# Designing an antibody Fv against the SKN7 response regulatory domain

The binder covers a patch of helices and loops on the response regulatory domain of transcription factor SKN7 from Chaetomium thermophilum. The helices expose largely nonpolar side chains, notably methionine, alanine and valine, while the loops add polar and charged groups.

Target sequence: RVLLVEDDKTCARIGAKFLSTLDCGVDTAGDGLEAVERINQDSTRFDLIFMDIIMPNMDGVSATAMIRMVSPHVPIIAMTSNIRGEDINTYFQYGMNDVLAKPFTRDNMSRLLRRHL

Starting Fv: VH: EVQLVQSGAEVKKPGASVKVSCKASGYISPLVFIHWVRQAPGQGLEWIGGILLVPGPTFYRRKFQGRVTMTADTSTSTVYMELSSLRSEDTAVYYCARQDARYPEEVYWGQGTLVTVSS VL: DVQVTQSPSSLSASVGDRVTITCRSSESLTTSSGYSLLSWYLHKPGKAPQLLIYEGSKRVSGVPDRFSGSGSGTDFTLTISSLQPEDFATYYCQQRKILSPTFGQGTKVEIK

Predicted starting complex, target first:
Amino acid sequence: RVLLVEDDKTCARIGAKFLSTLDCGVDTAGDGLEAVERINQDSTRFDLIFMDIIMPNMDGVSATAMIRMVSPHVPIIAMTSNIRGEDINTYFQYGMNDVLAKPFTRDNMSRLLRRHL
Amino acid sequence: EVQLVQSGAEVKKPGASVKVSCKASGYISPLVFIHWVRQAPGQGLEWIGGILLVPGPTFYRRKFQGRVTMTADTSTSTVYMELSSLRSEDTAVYYCARQDARYPEEVYWGQGTLVTVSS
Amino acid sequence: DVQVTQSPSSLSASVGDRVTITCRSSESLTTSSGYSLLSWYLHKPGKAPQLLIYEGSKRVSGVPDRFSGSGSGTDFTLTISSLQPEDFATYYCQQRKILSPTFGQGTKVEIK
């Protein structure tokens, strides 16, 4: 019941493994367009989304805007290596709820799950 | 204040195309989605599709796939809906509606554009 | 596709009456968080539609409190507790669960 959106297959595999050890059902999407398509199949399916910002086809900001049309309250956590305060405020303005710095750890994912779930 | 001004009424023959514009006065955020909804005489409201104004991905109801194209000109804050291969059943008032994803309770509507398809 | 069906198609009522309109969805619209992806609109000829209720039961600011939305899962209700002259209109439910939202067929509320 967590959607992990990540275009890097290695990062996606690692993140999915971490979430599995945290007792999460996990679905993955390789870009923002696939993420939007997953949500469009059932916008009520996911309790939290981890969203990479920079991706091919559709970036995480654009994907978030589309998702908010059908899921206004689901927690969306930006995944980014850019943790500057100005950029973080921008993510919040685009409808994201928190940030997970890359490279991420199991403990950091767990903390965010507890904070938002 | 957000206002949506649509282009004027159109009369078209079957088989033609129509392009309706919708200009948003005021600022447009990157979270703004523009919907198109129509109402044919004696019928209910029918959603046609929408476009995320920046950067422009579109989503259309299956019934209109292949006949409708939505585009945006962000420099003028104007969205266009083009419907091709018009039939008499396409006679309707066409509305654009603006929704910012962060404020689901705030939906702003254009005044409507009557499109009449007659032989 | 997610389909929504309204009942009744029309009704006649007098000022002061309590009016109830139902909307049934082909699949559940309620999230695990408990809110519902269902909106109610009011539409009068020659005017743009007006959003009354969003997320199943939340009233838009400025909408009179005689309007209320209730229900969950597949069954939803719009209630007008005491009908006023300006409330004679057609009402639509709309599902917001998928990016291709659909409207119910409408319920026309007419003066008796």

Numbering runs sequentially along each chain. All structures and binding outcomes here are computed, and nothing is measured. Each candidate is compared with the template, the best design so far.

## Heavy-chain arginine 102 to glycine

This CDR-H3 arginine only grazes target Gln93. Built from the starting template, the glycine variant is predicted to be the weaker binder and is dropped. Its placement is uncertain, but glycine may make the loop too flexible.

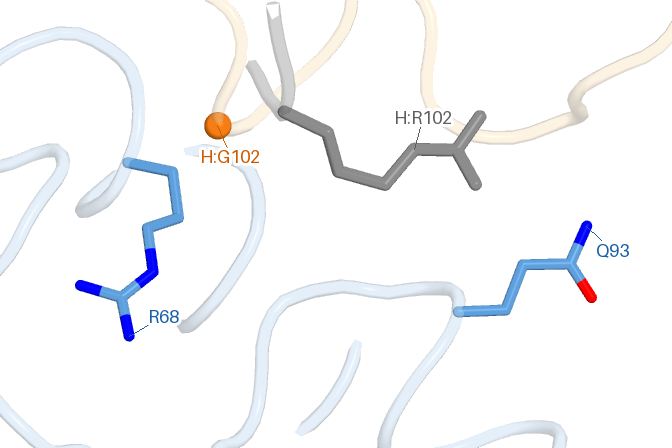
Heavy-chain arginine 102 (gray) to glycine (orange), with target Arg68 and Gln93 in blue. The close-ups each come from a single predicted structure, whose polar contacts are dashed; a bond that most other predictions lack is treated as absent in the text.

## Light-chain lysine 97 to tyrosine and isoleucine 98 to leucine

In CDR-L3, the lysine forms a salt bridge with target Asp42 and a backbone hydrogen bond to target Ser43, while the isoleucine rests against target Asn40. With both substitutions, predicted recognition continues about unaltered, and the template stays. No reliable structure shows how they are accommodated.

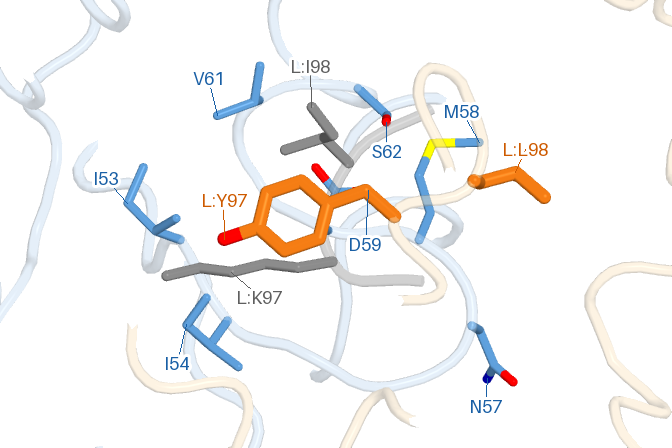
Light-chain lysine 97 to tyrosine and isoleucine 98 to leucine, with the old binder overlaid on the new pose, near target Met58, Asp59 and Val61.

## Heavy-chain phenylalanine 59 to leucine and light-chain lysine 97 to glutamine

The CDR-H2 phenylalanine brushes target Asn40, and the lysine pairs with target Asp42. Predicted affinity goes down, so neither substitution is kept. An aromatic ring and a charge disappear together, and with the new contacts unresolved, neither loss can be singled out.

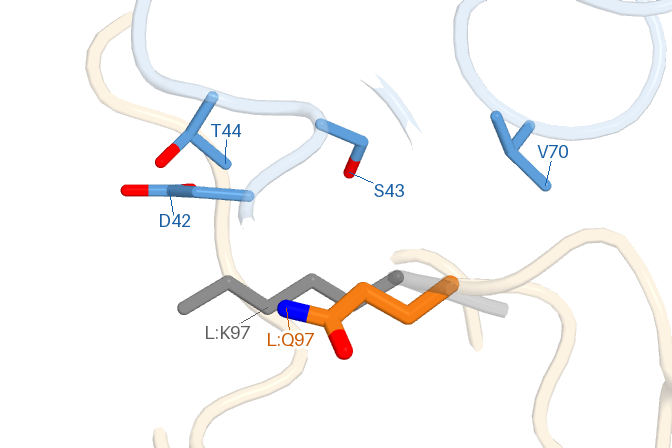
Light-chain lysine 97 to glutamine, near target Asp42 and Ser43.

## Light-chain lysine 97 to arginine

This substitution retains the positive charge that faces target Asp42. It renders the modelled binder less sticky, and lysine stays. The arginine's contacts are unclear, but charge alone apparently does not decide what fits here.

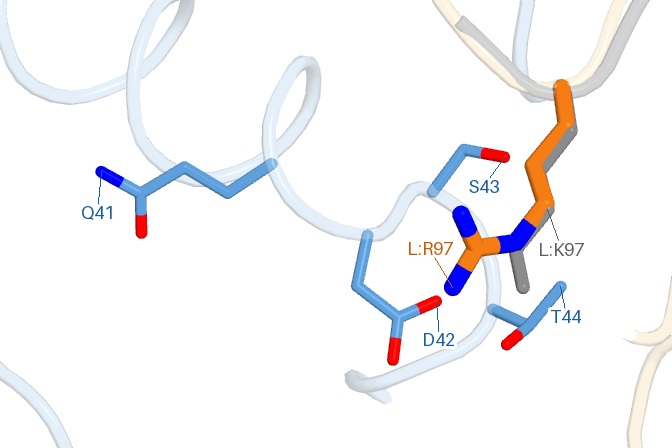
Light-chain lysine 97 to arginine, near target Gln41, Asp42 and Ser43.

## Heavy-chain leucine 31 to asparagine and light-chain isoleucine 98 to glycine

The CDR-H1 leucine lies against target Ala65 and Tyr94, and the isoleucine against target Asn40. The candidate is computed to bind more weakly than the template and is set aside. Its geometry is uncertain, though both substitutions remove nonpolar surface and either could cost packing.

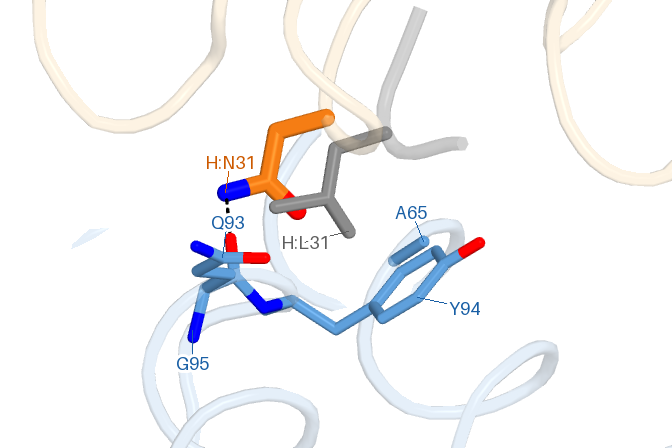
Heavy-chain leucine 31 to asparagine, near target Ala65 and Tyr94.

## Light-chain threonine 31 to serine

This CDR-L1 threonine touches target Thr44. With serine, recognition is expected to improve slightly, and the candidate becomes the template. Serine keeps the contact, and light-chain Leu37 now meets target Pro72. Removing a methyl group may let the loop settle closer.

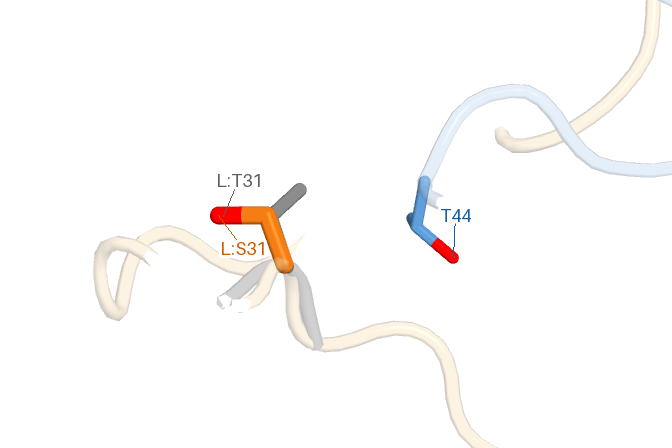
Light-chain threonine 31 to serine, beside target Thr44.

## Light-chain isoleucine 98 to methionine

The branched isoleucine sits against target Asn40. Predicted affinity for the methionine variant falls, so the template stands. No dependable contacts emerge. Since leucine is tolerated in an earlier pair, a compact, branched side chain may suit this spot better than a long, flexible one.

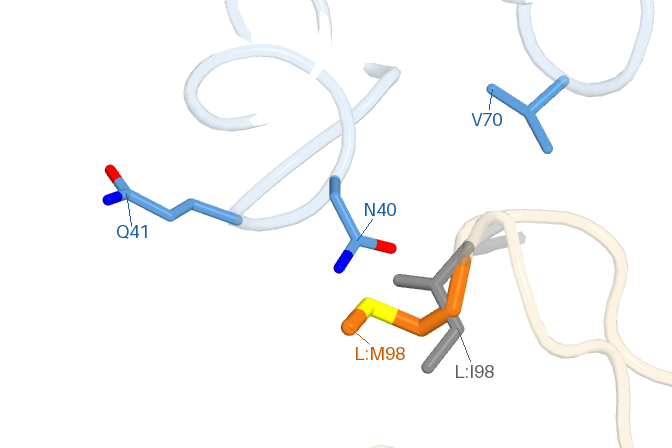
Light-chain isoleucine 98 to methionine, near target Asn40, Gln41 and Val70.

## Light-chain leucine 29 to phenylalanine

This CDR-L1 leucine has no lasting contact with the target. Phenylalanine makes the binder less sticky in the prediction and is discarded. Contacts do not explain this, although a larger ring might disturb the loop's own packing.

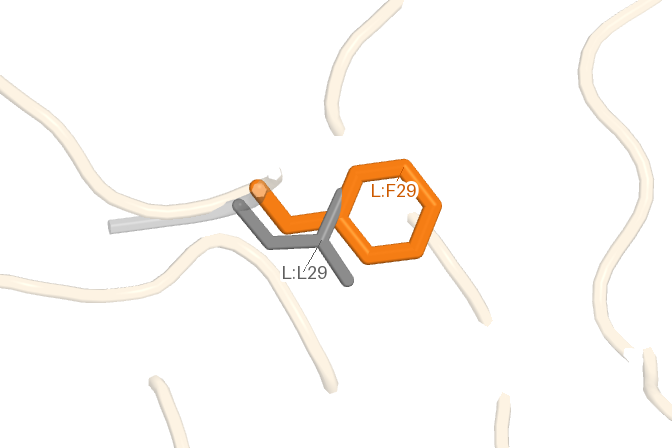
Light-chain leucine 29 to phenylalanine, with no target residue near enough to draw.

## Heavy-chain leucine 31 to methionine and light-chain leucine 99 to serine

The heavy-chain leucine touches target Ala65 and Tyr94. The light-chain leucine, in CDR-L3, nestles against target Asn40 and Val70, and its backbone hydrogen-bonds to that asparagine. The variant is the weaker predicted binder, and the template holds. Its pose is unresolved. Serine could forfeit nonpolar packing, but this pair alone cannot separate the two effects.

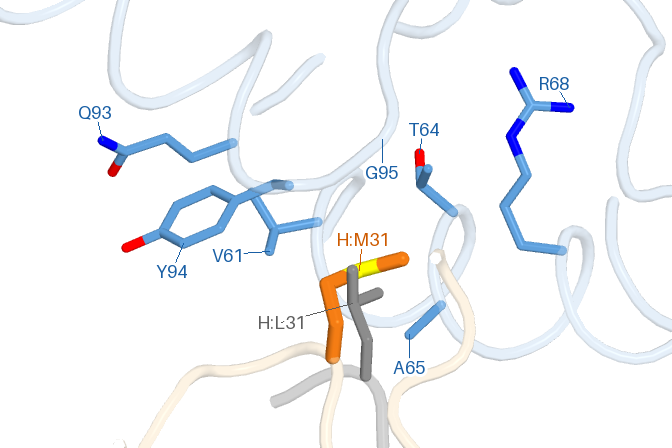
Heavy-chain leucine 31 to methionine, near target Ala65, Arg68 and Tyr94.

## Heavy-chain proline 30 to tyrosine and arginine 102 to isoleucine

The CDR-H1 proline leans on target Tyr94. In the current template, the arginine lies against target Gln93 and hydrogen-bonds to its backbone. With both replaced, modelled recognition remains much the same, and neither substitution is carried forward.

The tyrosine hydrogen-bonds to target Asp59 and Ser62 and contacts target Val61 and Tyr94, while the isoleucine merely skims the surface. Light-chain Leu99 gains target Met66, but heavy-chain Leu31 loses target Ala65 and heavy-chain Gln99 loses target Met69. Gains and losses plausibly cancel.

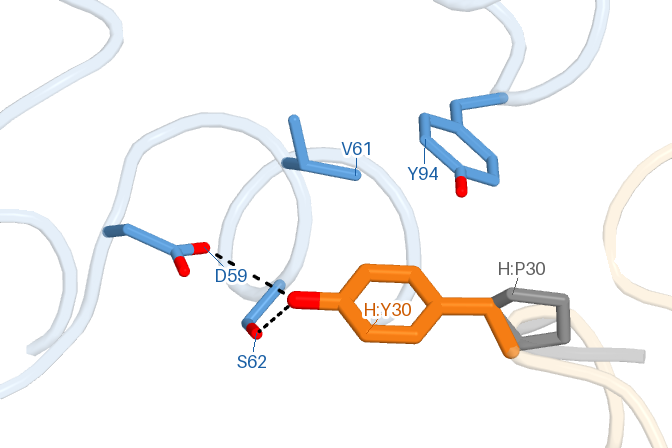
Heavy-chain proline 30 to tyrosine, near target Asp59, Val61, Ser62 and Tyr94.

## Heavy-chain glutamine 99 to arginine and light-chain leucine 37 to valine

The CDR-H3 glutamine contacts target Met69, and the CDR-L1 leucine contacts target Pro72. Predicted affinity drops sharply, and the pair is rejected. The complex cannot be placed reliably. Arginine may force bulk and charge against a nonpolar patch, valine may fall short of the proline, or both.

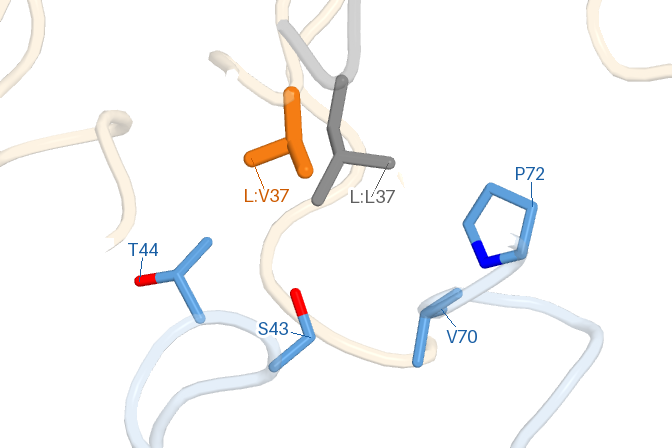
Light-chain leucine 37 to valine, near target Val70 and Pro72.

## Heavy-chain proline 57 to leucine and light-chain serine 32 to lysine

The CDR-H2 proline sits on target Met58 and Met66, and the CDR-L1 serine hydrogen-bonds to target Asp47. Together the substitutions render the modelled binder stickier, and both enter the template.

The leucine keeps both methionine contacts. The lysine forms a salt bridge with target Asp47 and a hydrogen bond to the backbone of target Arg45. Elsewhere, heavy-chain Ala101 gains target Met69 and light-chain Leu99 gains target Met66, while heavy-chain Pro55 leaves target Ser62. The new charge pair is an appealing explanation, but the leucine may contribute too.

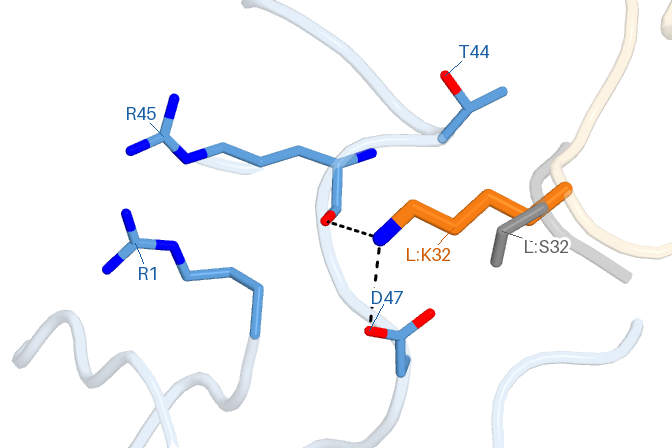
Light-chain serine 32 to lysine, near target Arg45 and Asp47.

## Light-chain leucine 37 to methionine

The leucine rests on target Pro72. The methionine variant is predicted to be neither clearly stronger nor weaker, so the template is unchanged. Methionine reaches target Val70 as well as Pro72, and the heavy chain picks up contacts with target Val61, Arg68 and Tyr94. Extra contacts evidently need not raise predicted affinity.

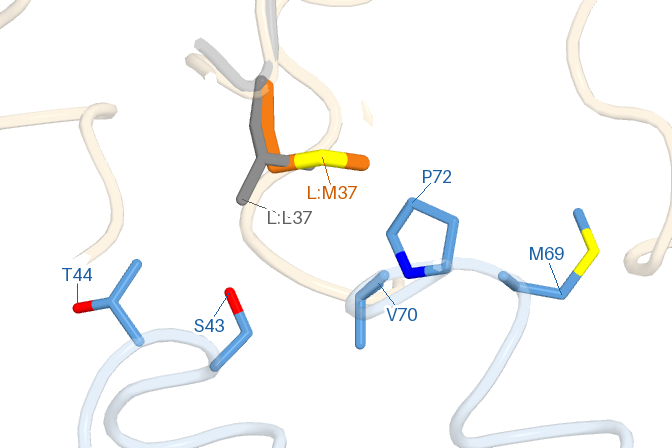
Light-chain leucine 37 to methionine, near target Met69, Val70 and Pro72.

## Light-chain leucine 37 to methionine and serine 100 to threonine

The leucine again starts on target Pro72, while the CDR-L3 serine has no consistent target partner. With both substitutions, predicted recognition improves, and this candidate becomes the template.

Methionine again spans target Val70 and Pro72, and threonine makes no lasting target contact. Heavy-chain Pro30 gains target Val61 and light-chain Lys32 settles against target Arg45, while light-chain Lys97 loses its salt bridge. Only threonine distinguishes this candidate from the previous one, so it appears to help, at least alongside methionine, perhaps by shaping its loop.

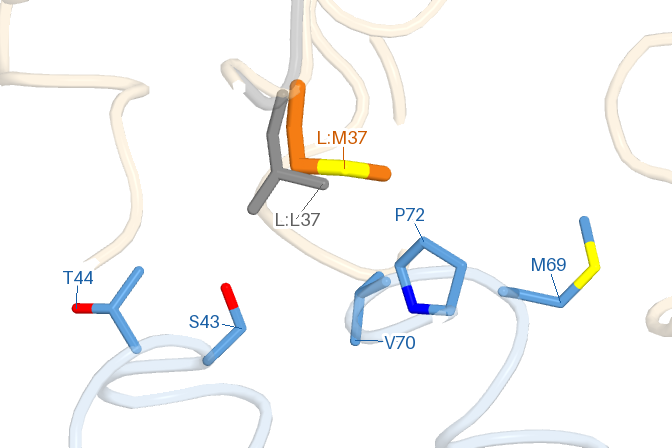
Light-chain leucine 37 to methionine, near target Thr44, Val70 and Pro72.

## Heavy-chain leucine 31 to methionine

The leucine contacts target Ala65 and Tyr94. Predicted affinity goes up, and methionine is kept. It touches the same residues, while heavy-chain Ala101 now also reaches target Ala65. A flexible nonpolar side chain may allow a closer fit. This suggests that light-chain leucine 99 to serine accounts for the earlier paired loss, although the template has since changed.

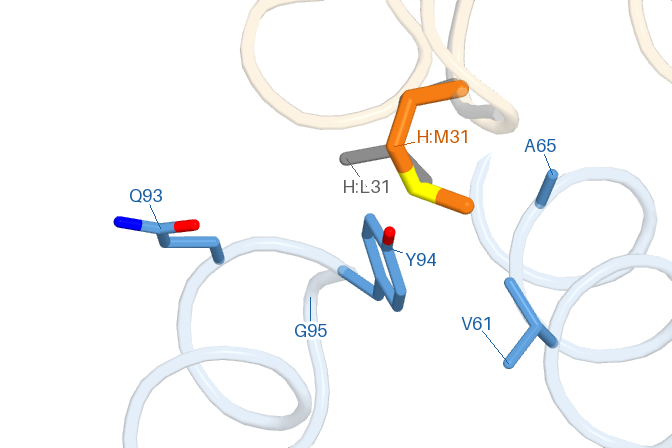
Heavy-chain leucine 31 to methionine, near target Val61, Ala65 and Tyr94.

## The resulting design

The best design carries heavy-chain Met31 and Leu57 with light-chain Ser31, Lys32, Met37 and Thr100. It is predicted to bind far better than the starting Fv, with moderate confidence in the modelled interface.

Final Fv: VH: EVQLVQSGAEVKKPGASVKVSCKASGYISPMVFIHWVRQAPGQGLEWIGGILLVPGLTFYRRKFQGRVTMTADTSTSTVYMELSSLRSEDTAVYYCARQDARYPEEVYWGQGTLVTVSS VL: DVQVTQSPSSLSASVGDRVTITCRSSESLTSKSGYSMLSWYLHKPGKAPQLLIYEGSKRVSGVPDRFSGSGSGTDFTLTISSLQPEDFATYYCQQRKILTPTFGQGTKVEIK

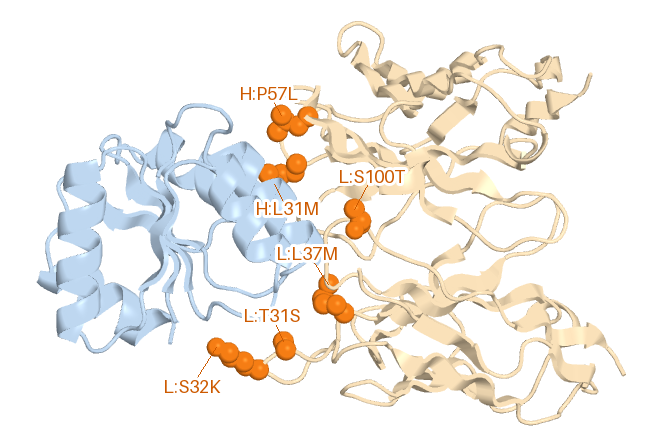
The final complex, with the target pale blue, the binder pale orange and the substituted side chains as orange spheres.

## What this target wants from a binder

The predictions favor mostly nonpolar cover over the target's methionine-rich face. Heavy-chain Phe33, Leu52, Leu57, Phe59, Gln99 and Ala101 together cover target Met58, Ala65, Met66 and Met69, while heavy-chain Pro30 and a flexible Met31 meet target Tyr94. Light-chain Tyr35, Met37 and Leu99 extend this packing over target Val70 and Pro72.

Around that patch, they favor matched polar partners: light-chain Lys32 for target Asp47, light-chain Glu55 for target His73, and heavy-chain Arg102 for the backbone of target Gln93. CDR-L3 holds target Asn40 and Ser43 through its backbone, and does well with light-chain Lys97, a branched residue at 98 and threonine at 100.

The predictions disfavor glycine at heavy-chain 102 and, in the light chain, phenylalanine at 29, arginine at 97 and methionine at 98. On the less direct evidence of paired substitutions, they also discourage small polar residues at heavy-chain 31 and light-chain 99, and especially arginine at heavy-chain 99 combined with valine at light-chain 37.